# Nanobody mutations against the CRISPR-associated protein Cas6/Cse3/CasE

The target is the type I-E CRISPR-associated protein Cas6/Cse3/CasE from Enterobacteriaceae.

Target sequence: SRFNLRANPTICKAGKRHDLLMEAKRQVKAQMGSQDIWLCQQQAALAWLSRQGEQHGFSLCESNVDAYRQQQIRREKARQMIQFSSVDYSGVLVVNDPERFLQRLAVGFGKSRAFGCGMMMIKPGDGE

Starting nanobody, numbered sequentially along the chain: EVQLVESGGGLVQAGGSLRLSCVASGIPIKDLYLAWYRQPPGNERDWVATIVYDARNYADSVKGRFTVSRDNAKNTLYLQMNSLEPEDTATYYCWDTRNRIWGQGTLVTVSS

This is the structural model for those sequences.
């Protein structure tokens, strides 16, 4: 099946939640300086999605990391600015466990689901 | 010590195919985040493809023509290159992001 997903992947370190791709960027800069930061961020993002598949009953055949963006939403009632990051994925997956997949699909993947992250969109794929 | 060795390069006519190999030693390849890069003559290295577990990603210029894969039993990363074009002429390198190791490269020349 073809899929699209906007997600907010995070990692928990020492009891604190961090943006996964920002953490990947930080690690590369500390070691390598001007190395291909985007490659390291793509790899972290792909590893996260692969682990979601392992946990929730799907495998990846192809997965692109199309964008990484900082999002801002103004809360009118509280006059507050909400900030989070989003990662856009597209590609092809195979459902290995339809029950587990459908259960997670309904709940969503990753954080910031109240702001449009975590909803995977599925379209039937050729021969999958 | 971790070491990466590429092979499979050579001279090929446009429209042809080659399969490159990158043999890893010193660490199981299944645990690595690996990428293929290429360096055209006189230019900088360009990213070509990435594989992380079962996820694969490709540069736009090679999508549909190149396929990255691995064989964990042989500790080998592959790059299958189909429908080769003269613009694909380059030295191809495998890259291990975690240990920051390049292979020595394998030259691919695509003639018209």
């Amino acid at each position: 099946s073809r899929f699209n997903l906007r997600a907010n992947p995070t990692i928990c370190k020492a009891g604190k939640r961090h943006d996964l791709l920002m953490e990947a960027k930080r690690q590369v800069k500390a070691q390598m300086g001007s190395q291909d930061i985007w490659l390291c961020q793509q790899q972290a993002a792909l590893a996260w999605l692969s682990r979601q598949g392992e946990q929730h009953g799907f495998s990846l055949c192809e997965s692109n990391v199309d964008a990484y963006r900082q999002q801002q939403i103004r809360r009118e009632k509280a006059r507050q600015m909400i900030q989070f990051s989003s990662v856009d994925y597209s590609g092809v997956l195979v459902v290995n466990d339809p029950e587990r997949f459908l259960q997670r699909l309904a709940v969503g993947f990753g954080k910031s689901r109240a702001f449009g992250c975590g909803m995977m969109m599925i379209k039937p794929g050729d021969g999958e | 010590e971790v070491q990466l060795v590429e092979s499979g390069g050579g001279l090929v006519q446009a429209g042809g195919s080659l399969r490159l190999s990158c043999v890893a030693s010193g660490i199981p390849i299944k645990d690595l985040y690996l990428a293929w890069y290429r360096q055209p003559p006189g230019n900088e290295r360009d990213w070509v493809a990435t594989i992380v577990y079962d996820a694969r990603n490709y540069a736009d210029s090679v999508k549909g023509r190149f396929t990255v894969s691995r064989d964990n039993a042989k500790n080998t990363l592959y790059l299958q290159m189909n429908s080769l074009e003269p613009e694909d002429t380059a030295t191809y390198y495998c890259w291990d992001t975690r240990n920051r190791i390049w292979g020595q490269g394998t030259l691919v020349t695509v003639s018209s």

Every structure here is a computed model, and every binding outcome is a prediction rather than a measurement.

## Step 1: D54N

Does D54N do anything to predicted binding? Yes, it strengthens it, and the mutation is carried forward.

In the binder's CDR2, Asp54 only grazes the target's Ser50, Ser59, Leu60 and Cys61. Asn keeps the shape without the charge and brushes just Leu60 and Cys61. Elsewhere, the binder's Trp47 and Arg100 lose some packing, so the contacts do not explain the gain.

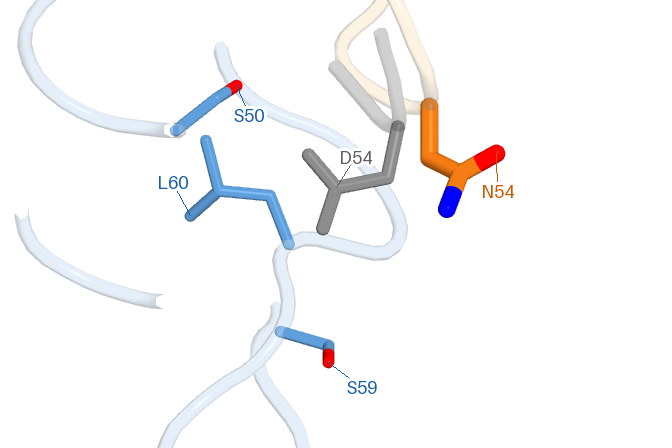
D54N beside the target's Ser50, Ser59 and Leu60, with the old side chain gray, the new one orange and target residues blue. In every panel, a dashed line is a polar contact in that particular model; a bond that most other predictions lack is treated as absent in the text.

## Step 2: T50A/V52G

True or false: T50A/V52G weakens predicted binding. True, it becomes far weaker, and both mutations are dropped.

In CDR2, Thr50 rests against the target's Leu39 and Gln43, and Val52 against Gln43, Leu46 and Ala47. With both shortened, the binder has no reliable placement. Lost packing on this target helix is a likely cause, though neither mutation can be singled out.

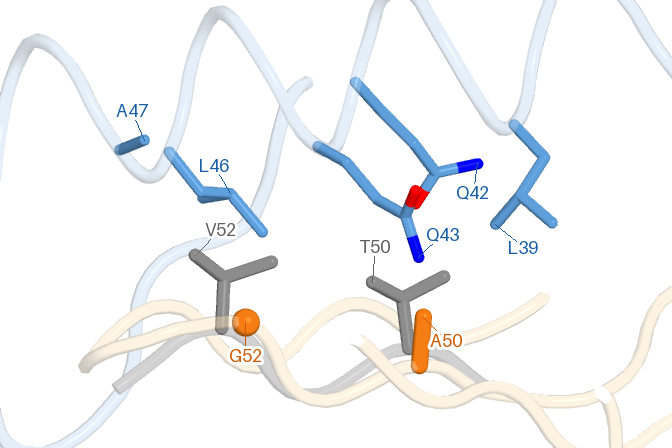
T50A/V52G laid onto the earlier design's pose, near the target's Leu39, Gln42, Gln43, Leu46 and Ala47.

## Step 3: A35M/N54D

True or false: A35M/N54D would boost predicted affinity. True, it goes up, and this becomes the best design so far.

In CDR1, Ala35 reaches only the target's Leu39, while the longer, flexible Met also packs on Gln43. The neighboring binder residue Leu34 gains a backbone hydrogen bond to Gln43, although some other contacts fade. Asp54 again only skims the target.

Because N54D undoes step 1, this design is the starting nanobody plus A35M. Its advantage over the start therefore belongs to Met35, which probably fills space that Ala leaves empty.

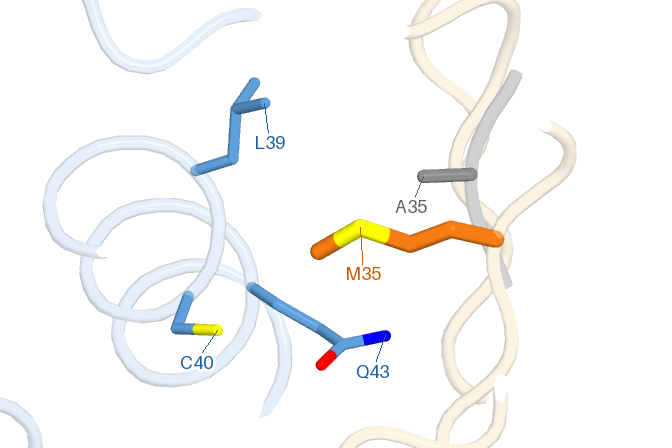
A35M with the target's Leu39, Cys40 and Gln43.

## Step 4: T50S

In which direction does T50S push predicted binding? Sharply downward, so Thr50 stays.

Thr50 now packs on the target's Gln43. Ser keeps the hydroxyl but lacks the methyl group, and the model no longer settles on a convincing complex. This suggests that the position needs some nonpolar bulk.

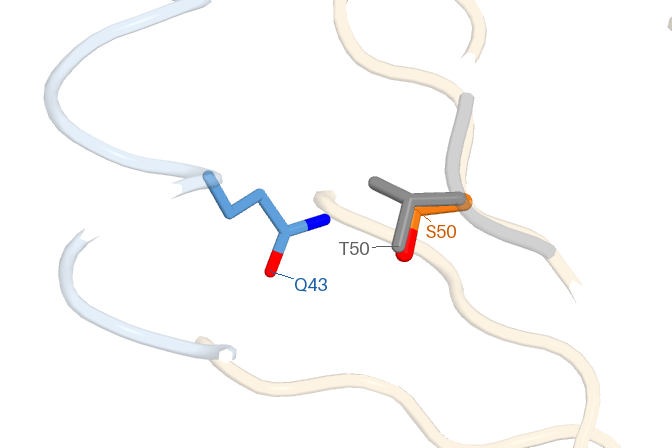
T50S beside the target's Gln43.

## Step 5: R56Y

Does R56Y compromise predicted recognition of the target? No, recognition improves, and Tyr56 joins Met35 in the best design so far.

In CDR2, Arg56 forms backbone-to-backbone hydrogen bonds with Cys61 and Ser63 on a target strand. Tyr keeps these, packs on Cys61 and Glu62, and hydrogen bonds to the Glu62 backbone. Its flat ring plausibly covers the strand better than the flexible Arg does. The binder's Tyr37, Asp54 and Arg100 also gain contacts.

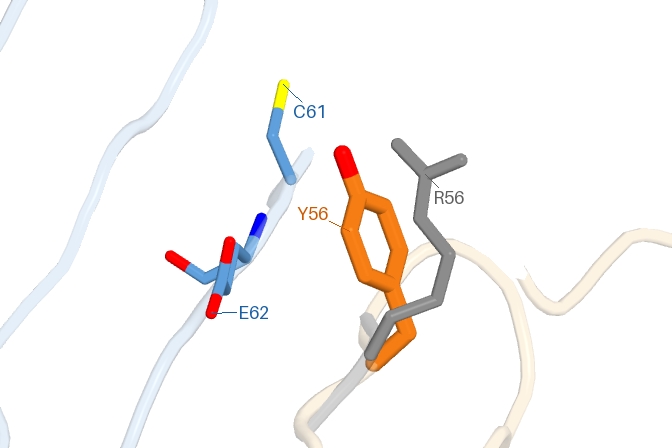
R56Y with the target's Cys61 and Glu62.

## Step 6: V52I

Does V52I have any effect on predicted binding? Yes, it weakens it greatly, and Val52 is retained.

Val52 sits against the target's Gln43, Leu46 and Ala47. Ile is similarly hydrophobic and only one carbon larger, yet it yields no dependable binding arrangement. The likeliest reading is a snug site with no spare room.

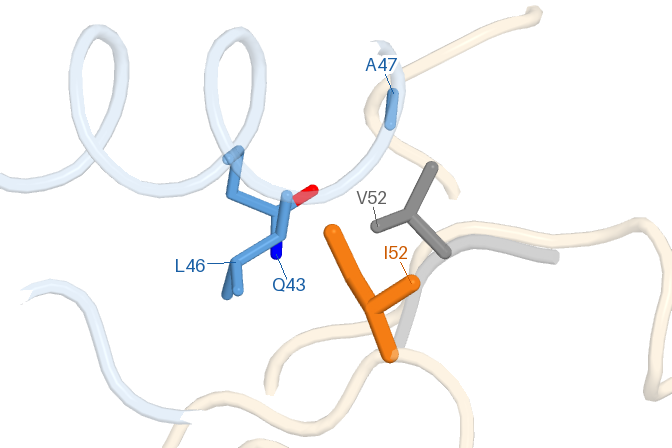
V52I with the target's Gln43, Leu46 and Ala47.

## Step 7: A55T/W95M

True or false: A55T/W95M makes the nanobody a weaker binder in the model. True, much weaker, and the pair is discarded.

Ala55 in CDR2 packs on the target's Leu46 and Leu60, which the larger, more polar Thr only brushes. In CDR3, Trp95 contacts the target's Met32 and Cys40, while Met keeps only Met32. The binder's Tyr56 also loses its backbone bond and packing with Cys61. Thr may nudge CDR2 off the strand, but this step alone cannot separate the mutations.

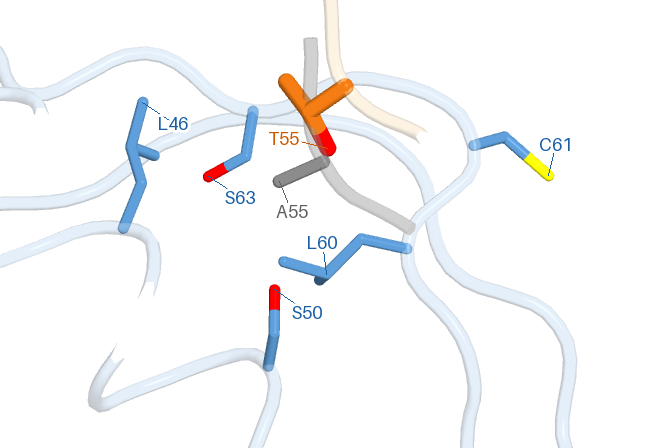
A55T among the target's Leu46, Ser50, Leu60, Cys61 and Ser63.

## Step 8: N57S

True or false: N57S would raise computed affinity. False; it stays about level, and Asn57 remains.

Asn57 in CDR2 hydrogen bonds to the backbone of the target's Ser63. The shorter Ser makes only glancing contact with Leu46, Ser63 and Asn64, so that bond appears dispensable.

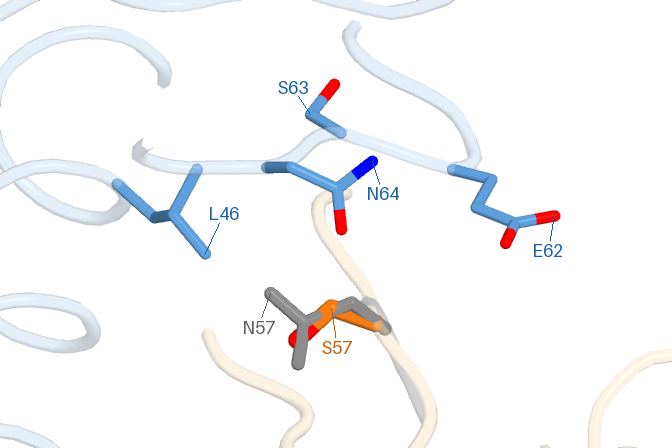
N57S near the target's Leu46, Glu62, Ser63 and Asn64.

## Step 9: I51Q/Y56D

Which way does I51Q/Y56D move predicted binding? Steeply downward, and neither mutation is kept.

Ile51 in CDR2 bonds through its backbone to the target's Gln43, while Tyr56 lies along Cys61 to Ser63. The variant cannot be placed with confidence. Asp removes the ring and could put a negative charge near the target's Glu62, and the polar Gln could unsettle the base of CDR2. Either or both may be responsible.

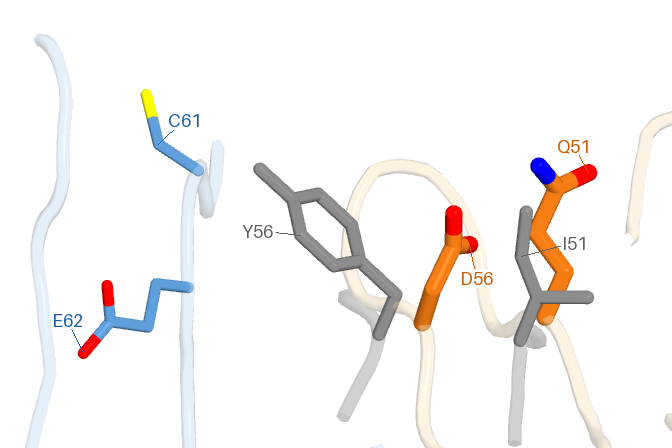
I51Q/Y56D with the target's Cys61 and Glu62.

## Step 10: W95M

Does W95M compromise modeled recognition of the target? No, it is essentially unaffected, and Trp95 stays.

Met preserves the packing on the target's Met32, though both it and the binder's Met35 are now out of contact with Cys40. A smaller hydrophobic side chain seems sufficient. This points to A55T as the main cause of the drop in step 7, unless the two mutations do harm only together.

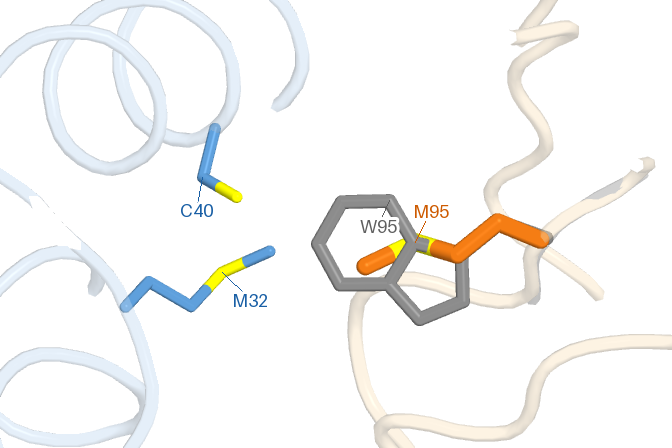
W95M with the target's Met32 and Cys40.

## Step 11: T50F

Does T50F do anything to predicted binding? Not really, it is neutral, and it is not adopted.

Thr50 packs on the target's Gln43, and Phe extends that contact to Gln42 and Leu46. The binder's Asn57 gains a hydrogen bond to the target's Asn64, but Tyr58 and Trp95 lose packing, which may cancel the benefit. Taken with T50S, this suggests that position 50 tolerates added bulk much better than lost bulk.

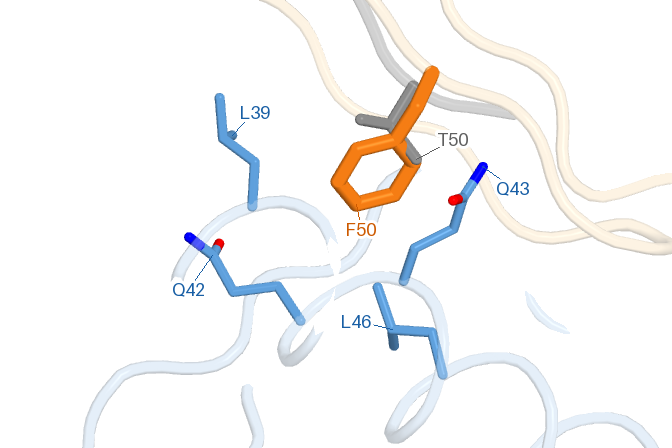
T50F with the target's Leu39, Gln42, Gln43 and Leu46.

## Step 12: N57Q

True or false: N57Q is expected to weaken binding. False; predicted binding barely shifts, and the best design so far is unchanged.

The longer Gln trades the bond to the target's Ser63 backbone for a hydrogen bond to Gln42 and packing on Leu46. The binder's Tyr56 and Arg100 lose some hydrogen bonding. Asn, Ser and Gln perform alike, so position 57 seems flexible among polar residues.

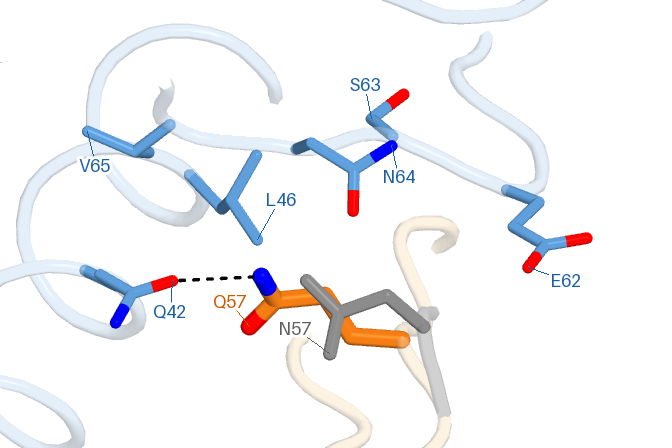
N57Q near the target's Gln42, Leu46, Glu62, Ser63, Asn64 and Val65.

## Step 13: Y58R/R100T

True or false: Y58R/R100T would boost predicted affinity. False; it holds roughly steady, and the pair is not carried forward.

Tyr58 in CDR2 packs on the target's Glu62, and Arg forms a salt bridge there instead. In CDR3, Thr100 still hydrogen bonds to the target's Gln31 but lacks Arg100's packing on it and its bond to the Gln27 backbone. Tyr56 also loses its bond to the Glu62 backbone. The mutations may offset each other, or both may matter little.

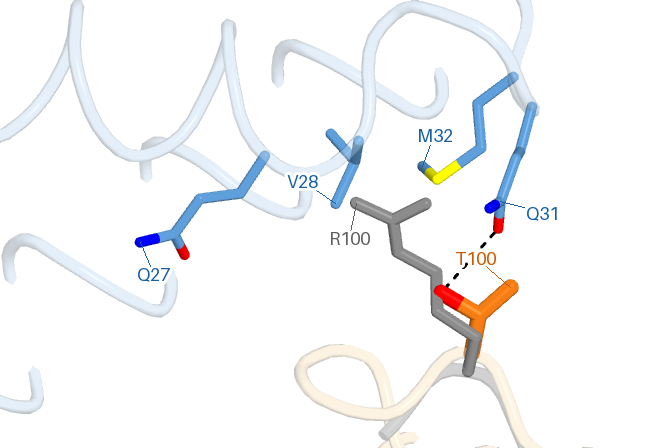
R100T beside the target's Gln27, Val28, Gln31 and Met32.

## Step 14: M35F/Y53H

In which direction does M35F/Y53H push computed binding? Downward, so Met35 and Tyr53 remain.

Phe35 touches the same target residues as Met: Leu39, Cys40 and Gln43. In CDR2, the smaller His53 keeps Tyr's packing on the target's Ala47 and Ser50 but misses Arg51. The binder's Tyr37 also stops packing on the target's Asp36. The shorter reach of His or the rigidity of Phe could account for the decline.

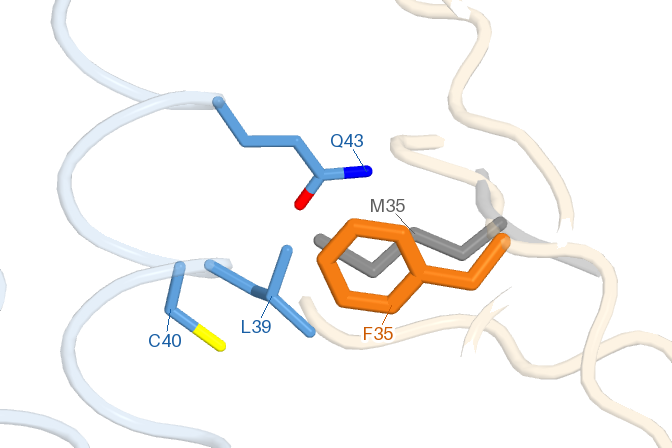
M35F with the target's Leu39, Cys40 and Gln43.

## Step 15: T97S

Does T97S compromise predicted recognition? No, recognition is about the same, and Thr97 is left in place.

Thr97 in CDR3 packs on the target's Cys40 and hydrogen bonds to Gln43. Ser loses the packing but keeps the bond. Unlike at position 50, the methyl group seems expendable.

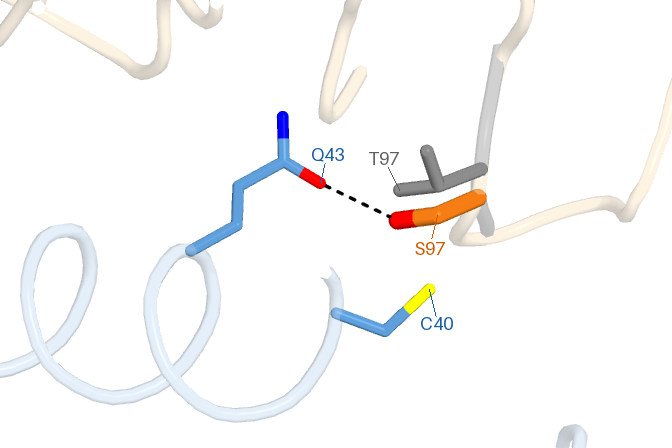
T97S with the target's Cys40 and Gln43.

## Step 16: Y53P/Y56R

Does Y53P/Y56R change predicted binding at all? Yes, it weakens it severely, and both mutations are set aside.

Tyr53 covers the target's Ala47, Ser50 and Arg51, and Tyr56 covers Cys61 and Glu62. Without these rings, no credible complex emerges. Earlier designs dock with Arg56, so suspicion falls on Pro53, which could distort the CDR2 backbone, although it is not tested alone.

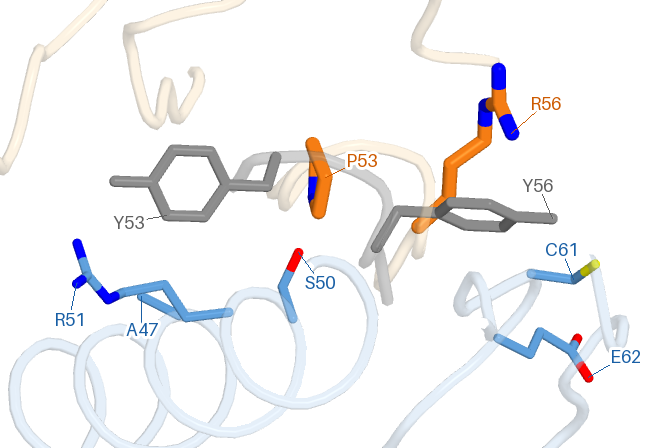
Y53P/Y56R with the target's Ala47, Ser50, Arg51, Cys61 and Glu62.

## The final design

The best design overall comes from step 5 and differs from the start by A35M/R56Y. It is predicted to bind far better than the starting nanobody, with a confidently modeled interface.

Final sequence: EVQLVESGGGLVQAGGSLRLSCVASGIPIKDLYLMWYRQPPGNERDWVATIVYDAYNYADSVKGRFTVSRDNAKNTLYLQMNSLEPEDTATYYCWDTRNRIWGQGTLVTVSS

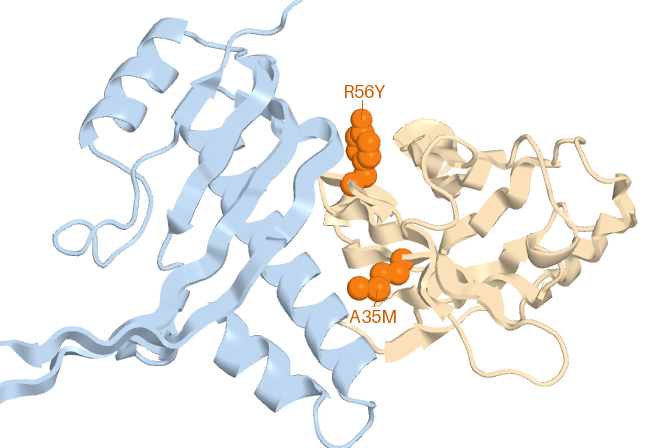
The whole final complex, with the target pale blue, the binder pale orange and the side chains that differ from the start as orange spheres.

## What this target wants from a binder

The predictions favor close packing along the target helix from Leu39 to Arg51, especially around Gln43. On the binder, that means a flexible hydrophobic Met at 35, Thr or the bulkier Phe at 50, and Val at 52. Tyr53 and a small Ala55 are worth keeping, although their replacements are tested only in pairs.

They also favor CDR2 pairing with the target strand at Cys61 to Ser63, with Tyr56 supplying both backbone hydrogen bonds and an aromatic surface.

There is more freedom elsewhere on the binder: Asp or Asn at 54, Asn, Ser or Gln at 57, Trp or Met at 95, and Thr or Ser at 97.

The models argue against shrinking residue 50, enlarging Val52 and, less directly, placing Thr at 55 or Pro at 53. The pairs I51Q/Y56D and M35F/Y53H are also best avoided. A new contact alone does not ensure better predicted binding, particularly when other contacts are lost in exchange.